# Antibody Fv variants against a MerR regulator

The target is a DNA-binding transcriptional MerR regulator from Actinomycetes, possibly one domain of it: MAGHLQIGEVAERTGLSLRTIRYYGEVDLVSPSSRSEGGFRLYTEHDVERLQVVKRMKPLDFTLEEMREVLSVLDRLEAAGPADRADLLADLTRVRAEAEARRTRLRAKLDAAEAFLADLDRTLGA

The starting Fv, with VH and VL each numbered sequentially along the chain: VH: QVQLVQSGAEVKKPGASVKVSCKASGYIFTDGDISWVRQAPGQGLEWMGVISGSGYPEYAQKLQGRVTMTTDTSTSTAYMELRSLRSDDTAVYYCARQDHKGLSVWGQGTTVTVSS VL: DIQMTQSPSSLSASVGDRVTITCRASEDIDKYVSWYQQKPGKAPKLLIYAADKLETGVPSRFSGSGSGTDFTLTISSLQPEDFATYYCQQYSSKDTFGQGTKLEIK

In silico complex, binder last:
Amino acid sequence: MAGHLQIGEVAERTGLSLRTIRYYGEVDLVSPSSRSEGGFRLYTEHDVERLQVVKRMKPLDFTLEEMREVLSVLDRLEAAGPADRADLLADLTRVRAEAEARRTRLRAKLDAAEAFLADLDRTLGA
Amino acid sequence: QVQLVQSGAEVKKPGASVKVSCKASGYIFTDGDISWVRQAPGQGLEWMGVISGSGYPEYAQKLQGRVTMTTDTSTSTAYMELRSLRSDDTAVYYCARQDHKGLSVWGQGTTVTVSS
Amino acid sequence: DIQMTQSPSSLSASVGDRVTITCRASEDIDKYVSWYQQKPGKAPKLLIYAADKLETGVPSRFSGSGSGTDFTLTISSLQPEDFATYYCQQYSSKDTFGQGTKLEIK
């Protein structure tokens, strides 16, 4: 069972709660790769990488379904031959464009907040 | 660095509702869950429920039907609303960040007093 | 729901004593236990997580052990500032607490 991790180690590496990791398995977002003879969830290093992808997408307000699709494209890219690879890379390019649009909206909000804080500082004499 | 700041003390009459806020800072709000724990005067800690950053709650069975937990990710704020208040709901209400360590960071507490 | 039975409910000890508090889970929770210290008028503070891992900034006189259903918190040499109430908590499924142990310094 080299390369298999129990949920506690996955939690330590990701910083996620056990509840959250189990939930992602229950909704088929990131399922454990196998179970031990004692019934413990077993994860691979690849499953941990999938969880890190989910963590990075959550602050950008991607939905569960959107995250599932991105993980599916990434999985299929690993197995893709040259003919399928171009379409899958096009799918990732669309995901990148959406992530960039969300980054731009967050930047605009940050800029507005910085401007308001500057207004307050001027009033407060800071 | 990680901080949870709760709304101020509340005084309520029986039958009313209370909604306590918990504003998080110093971490990515969606990385952790927010648990709610209350403590009646002179009593132990009682888990009320938990809500993920994505808005999926789970409640203690004894409070099912009276409690609603929500989040607003745009303000990194969690809310707990307890309805149909009774005098034995008088307590300090805490929010806490739940992560791989359990309840790693706690808010300062919100005193809710239910009296006629 | 998983019940946590904590004992003793209170104890008195002197500065320098070794103190042990125990917690029993109603079912196997592996190592997913945390221990908290609460002083009067304050929020609880995390001491130990994953049964035996010391949180940052917690003095090394605190230690935890156990797995499965039986867990202990040990203070190796009690200090005056350790006067507090201590709670175990399982985080395997929902978050349930032990009843607490009030530690009084003689």

All structures are predicted, and each effect comes from comparing computed interfaces rather than from measurement.

## CDR-H2 and CDR-L3 near target R19 and R22

In silico, the affinity of the VH I51S variant is on par with that of the starting design. I51, in CDR-H2, only grazes target R19, and the smaller, polar serine makes no steady contact with the target. VH D33 also loses its hydrogen bond to target S17, at no evident cost. Position 51 appears to contribute little directly, and the starting design remains the incumbent.

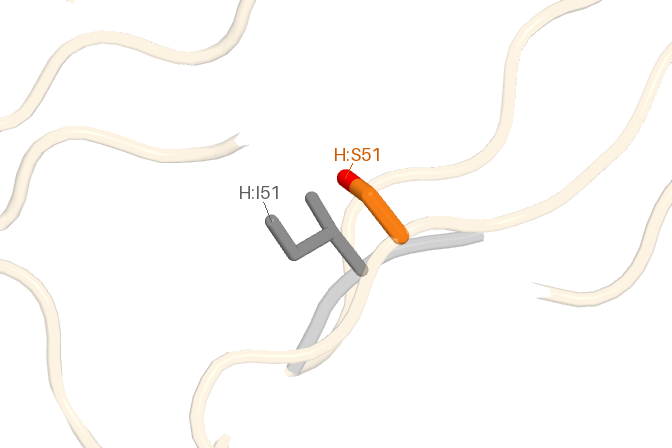
VH I51S, with no target residue near enough to draw; in the close-ups, old side chains are gray, new ones orange and target residues blue. Throughout, dashed lines are the polar contacts of just the one model drawn; the discussion ignores those that don't recur across predictions.

The VH S52M variant is predicted to bind the target better. The short serine hardly reaches target R19, whereas methionine lies against both R19 and Y23. Nearby, VH S54 also comes to rest on Y23. A long, flexible, nonpolar side chain suits an aromatic ring and the aliphatic stem of an arginine, which probably explains the gain. It comes even though target R19 loses a salt bridge with VH D33 and a hydrogen bond with the backbone of VH Y56. This variant becomes the incumbent.

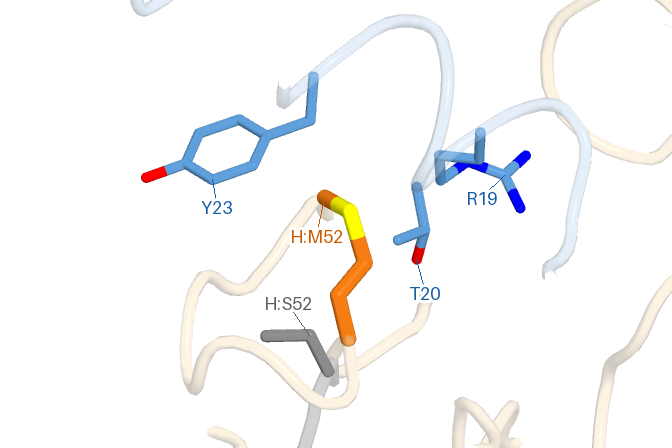
VH S52M with target R19, T20 and Y23.

The VL K94G variant should bind the target more tightly than the incumbent. Both lysine and glycine at this CDR-L3 position make only marginal contact with target R19, but the framework residue VH W47 now settles against that arginine. Removing a long, positively charged side chain may relieve repulsion or crowding around R19, so the benefit seems indirect. K94G is carried forward with S52M.

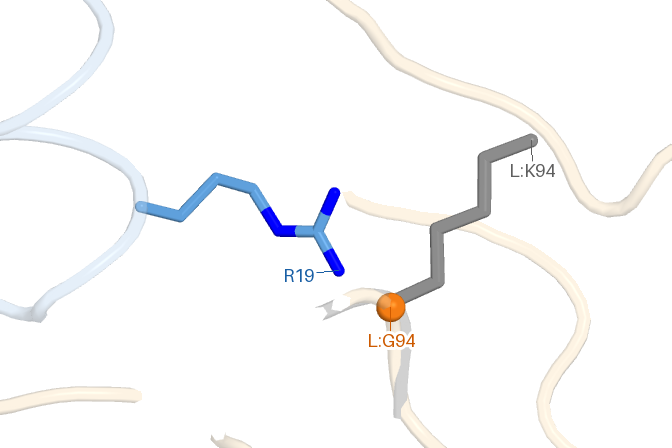
VL K94G with target R19.

For VL S92N, the computed affinity is about level with the incumbent's. S92 hydrogen-bonds to target R22 through its backbone, and asparagine keeps that bond while adding another from its side chain. The extra bond may do little more than replace one that the arginine would make with water. Serine stays.

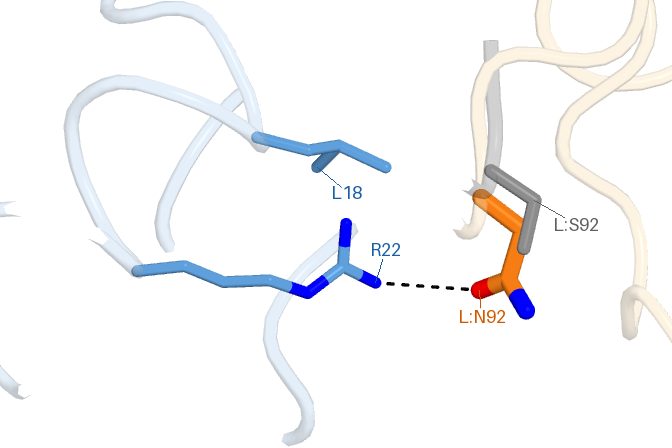
VL S92N with target L18 and R22.

The VH M52Q variant binds the target worse in the model. In the incumbent, M52 covers target R19, T20 and Y23, while glutamine still reaches R19 and Y23 but loses T20. The two side chains are similar in length, so the comparison with serine and methionine suggests that this site wants nonpolar character as well as reach. Methionine is retained.

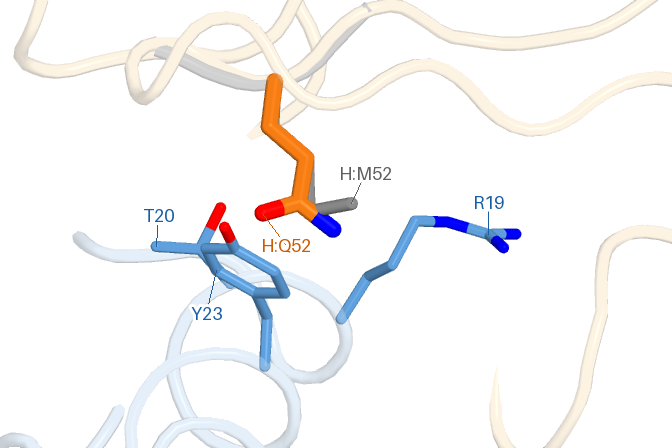
VH M52Q with target R19, T20 and Y23.

## Around target K58 and the VL edge

The VH G32A/S54G/G55D variant is expected to bind more tightly than the incumbent. Position 32, in CDR-H1, has no steady target contact as either glycine or alanine. In CDR-H2, S54G gives up the contact with target Y23, while G55D introduces a salt bridge with target K58. The backbone of VH G53 also gains a hydrogen bond to K58, and VL Y32 gains contact with target I7, although VH E58 no longer lies snugly against R19.

Pairing the lysine with both a carboxylate and a backbone group is a plausible source of the gain, and glycine at 54 may help the loop adopt the necessary shape. No variant separates the three mutations, so the credit belongs to the set. All three enter the incumbent.

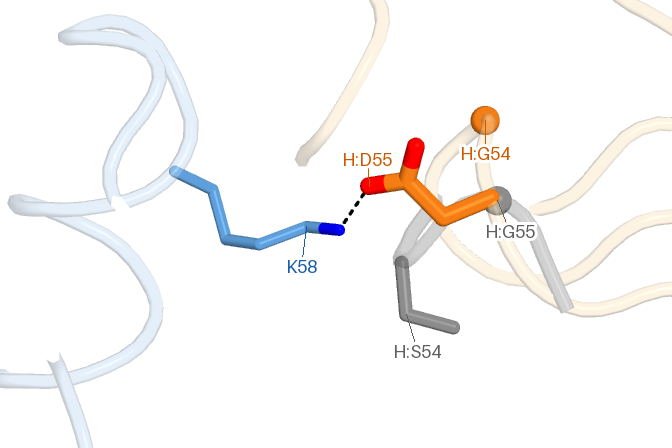
VH S54G and G55D with target K58, with the old binder laid onto the new pose.

In silico, VL D30H leaves affinity roughly where it is. The CDR-L1 aspartate only brushes target Q6, and histidine forms a hydrogen bond with it. Q6 sits in a loop, and a polar contact there may be too mobile or too exposed to count for much. The incumbent is unchanged.

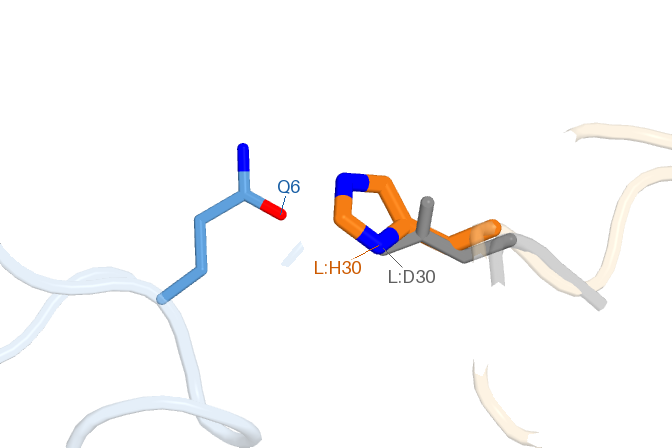
VL D30H with target Q6.

The variant combining VH G53L with VL S92D/G94L is predicted to bind worse. L53 meets target T20 and Y24 but loses the backbone hydrogen bond that glycine makes to K58. The VH D55 salt bridge with K58 disappears too, as does the contact between VH M52 and target Y23.

The other changes look benign or helpful. VL D92 keeps the backbone bond to target R22 and adds a salt bridge, and VL L94 stays on the fringe of R19. VH E58 regains close contact with R19 and moves clear of the like-charged target E26. The losses cluster in CDR-H2, which suggests that leucine disturbs that loop, but this variant alone cannot assign the blame. None of the mutations is kept.

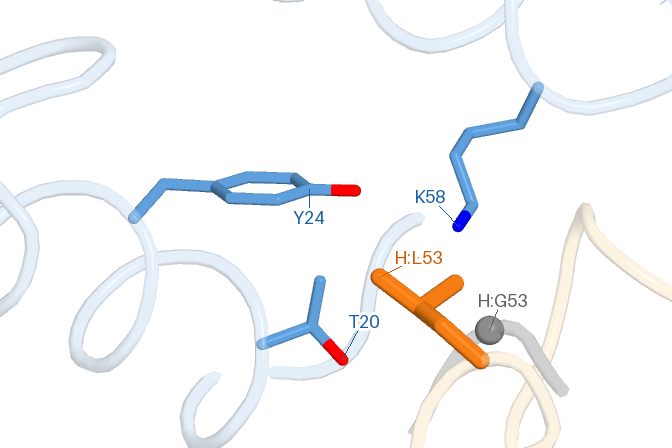
VH G53L with target T20, Y24 and K58.

The VL Y49F variant should bind about as well as the incumbent. This framework tyrosine is just within reach of target E12, and without the hydroxyl no steady contact remains. That slight contact appears dispensable, and the incumbent keeps its tyrosine.

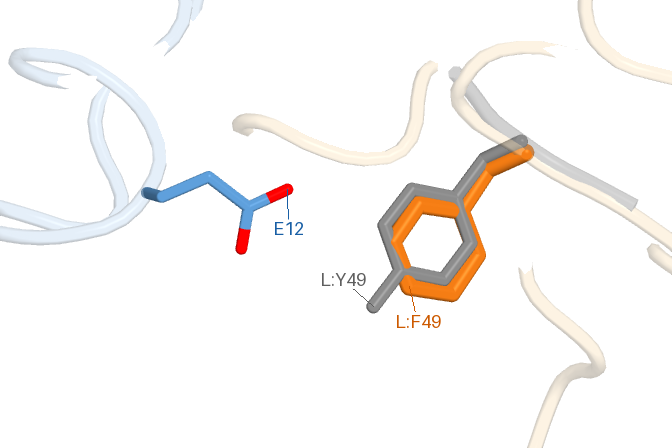
VL Y49F with target E12.

## CDR-H1 and CDR-H2, from target S17 to P59

With VH D33Y/Y56F and VL S92T together, computed affinity falls far below the incumbent's. VH D33 hydrogen-bonds to target S17 and T20, and tyrosine trades those bonds for packing against R19 and T20. F56 loses the contact that Y56 has with target Y23, while VL T92 preserves the backbone bond to R22.

The disruption spreads: VH T30 leaves target K58, VH D31 leaves K55, and VH W47 leaves R19. A bulky ring in place of a compact acceptor for two target hydroxyls could shift VH as a whole, though the missing hydroxyl at position 56 may also matter. The variant is dropped.

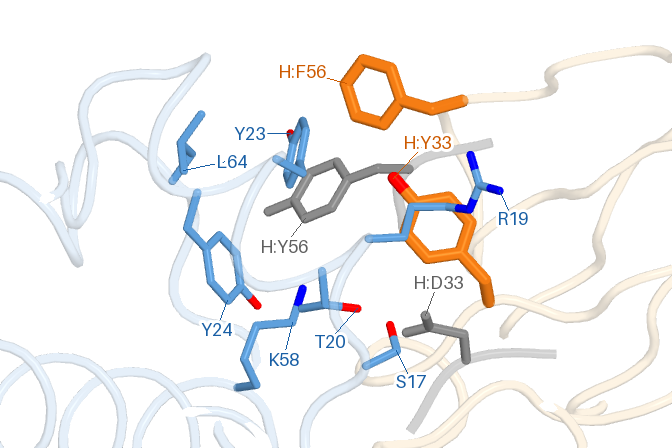
VH D33Y and Y56F with target S17, R19, T20, Y23, Y24, K58 and L64.

The VH G53W variant is modelled to bind the target worse. Tryptophan loses the backbone hydrogen bond to target K58 and makes only glancing contact in return. As in the variant containing G53L, VH E58 closes on R19 and moves away from E26, again without rescuing the design. This single mutation shows that a large residue at 53 can be costly by itself, probably because the loop needs glycine's small size or backbone freedom to approach K58. Glycine stays.

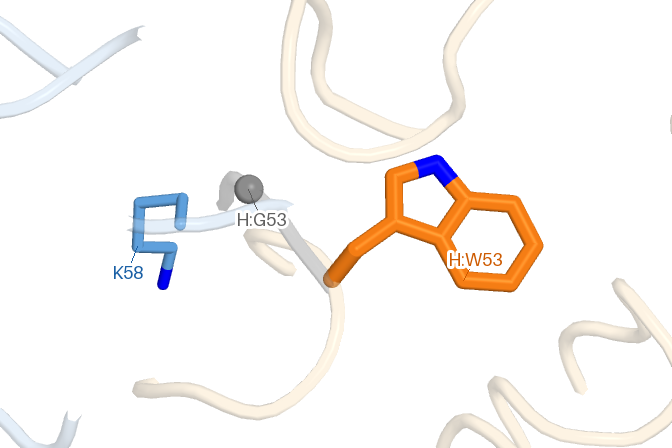
VH G53W with target K58.

The VH I28L variant should hold the target about as tightly as the incumbent does. Both CDR-H1 side chains rest against target P59. The proline ring offers a small nonpolar surface that either isomer seems able to cover, and isoleucine is retained.

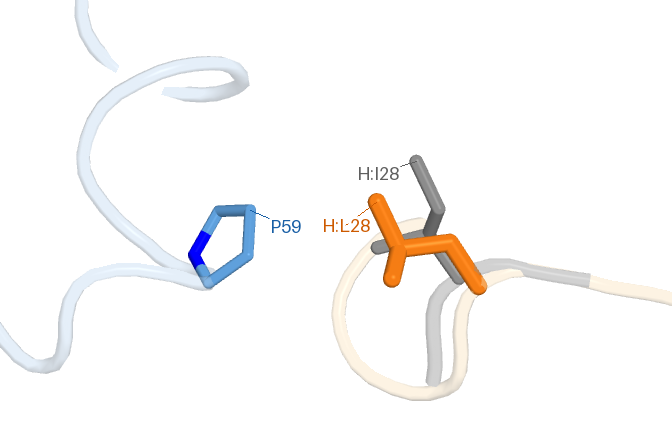
VH I28L with target P59.

In silico, affinity declines when VH Y56G is combined with VL S92Y/D95P. Glycine removes the ring that lies against target Y23, and VL P95 cannot make the salt bridge that D95 forms with R19. VL Y32 also loses contact with target I7.

There are gains: VL Y92 keeps the backbone bond to R22 and reaches target F40, VH D55 meets Y23, and VH E58 sits closer against R19. These apparently fail to make up for a lost aromatic contact and a lost charge pair, whose separate costs are unknown. The incumbent stands.

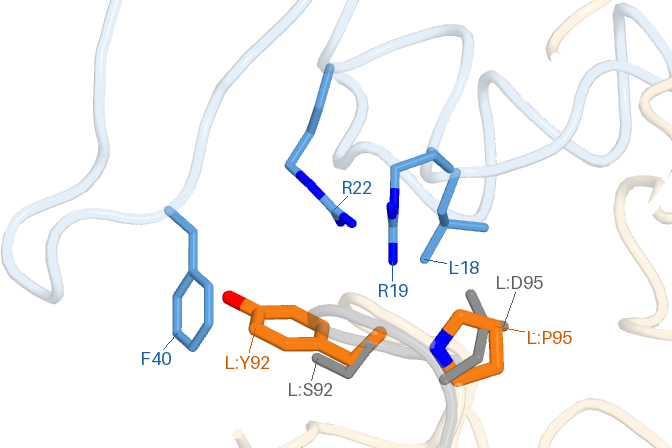
VL S92Y and D95P with target L18, R19, R22 and F40.

The VH I28T/D33F/G53R variant is predicted to bind far worse. The model cannot place it on the target with confidence, so no new contacts can be read. In the incumbent, these positions supply the contact with target P59, the hydrogen bonds to S17 and T20, and the backbone bond to K58. Phenylalanine cannot make the aspartate's bonds, and arginine brings bulk and positive charge toward a lysine. Both are plausible causes, but neither is isolated from the other or from I28T. The mutations are discarded.

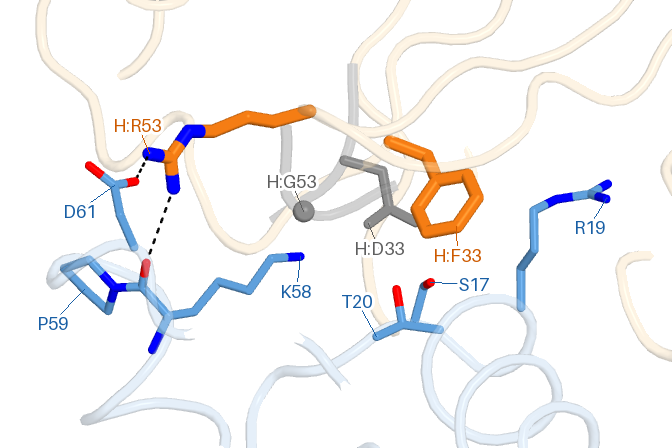
VH D33F and G53R with target S17, R19, T20, K58, P59 and D61.

## The resulting interface

The best design carries VH G32A/S52M/S54G/G55D and VL K94G. It has a confidently modelled interface and is predicted to bind far better than the starting Fv.

Its sequences are: VH: QVQLVQSGAEVKKPGASVKVSCKASGYIFTDADISWVRQAPGQGLEWMGVIMGGDYPEYAQKLQGRVTMTTDTSTSTAYMELRSLRSDDTAVYYCARQDHKGLSVWGQGTTVTVSS VL: DIQMTQSPSSLSASVGDRVTITCRASEDIDKYVSWYQQKPGKAPKLLIYAADKLETGVPSRFSGSGSGTDFTLTISSLQPEDFATYYCQQYSSGDTFGQGTKLEIK

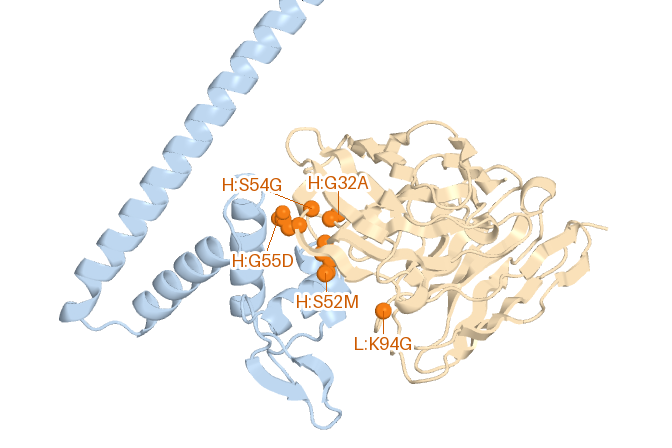
The final complex, with the target in pale blue, the binder in pale orange and side chains that differ from the start as orange spheres.

The predictions favor a binder that surrounds target R19 with both nonpolar and acidic residues. VH W47, V50 and M52 provide the packing, and VH E58 and VL D95 the salt bridges, with glycine preferred to lysine at nearby VL 94. The clearest side-chain preference is for a long, nonpolar residue at VH 52, which spans target R19, T20 and Y23. VH Y56 also covers Y23, and both combinations that replace it fare worse.

Around target K58, the models favor glycine at VH 53 and, as part of a set with A32 and G54, aspartate at VH 55. Target S17 and T20 appear to want a small hydrogen-bond acceptor at VH 33, while P59 accepts isoleucine or leucine at VH 28. VH H100 and VL Y32, K53 and Y91 engage the target between I7 and L18, but are never varied.

The changes to avoid are bulk at VH 53, a polar replacement for VH M52 and, on the evidence of combinations only, aromatics at VH 33 or loss of the acid at VL 95. Extra hydrogen bonds from VL 30 to target Q6, or from VL 92 to R22, bring no clear predicted gain.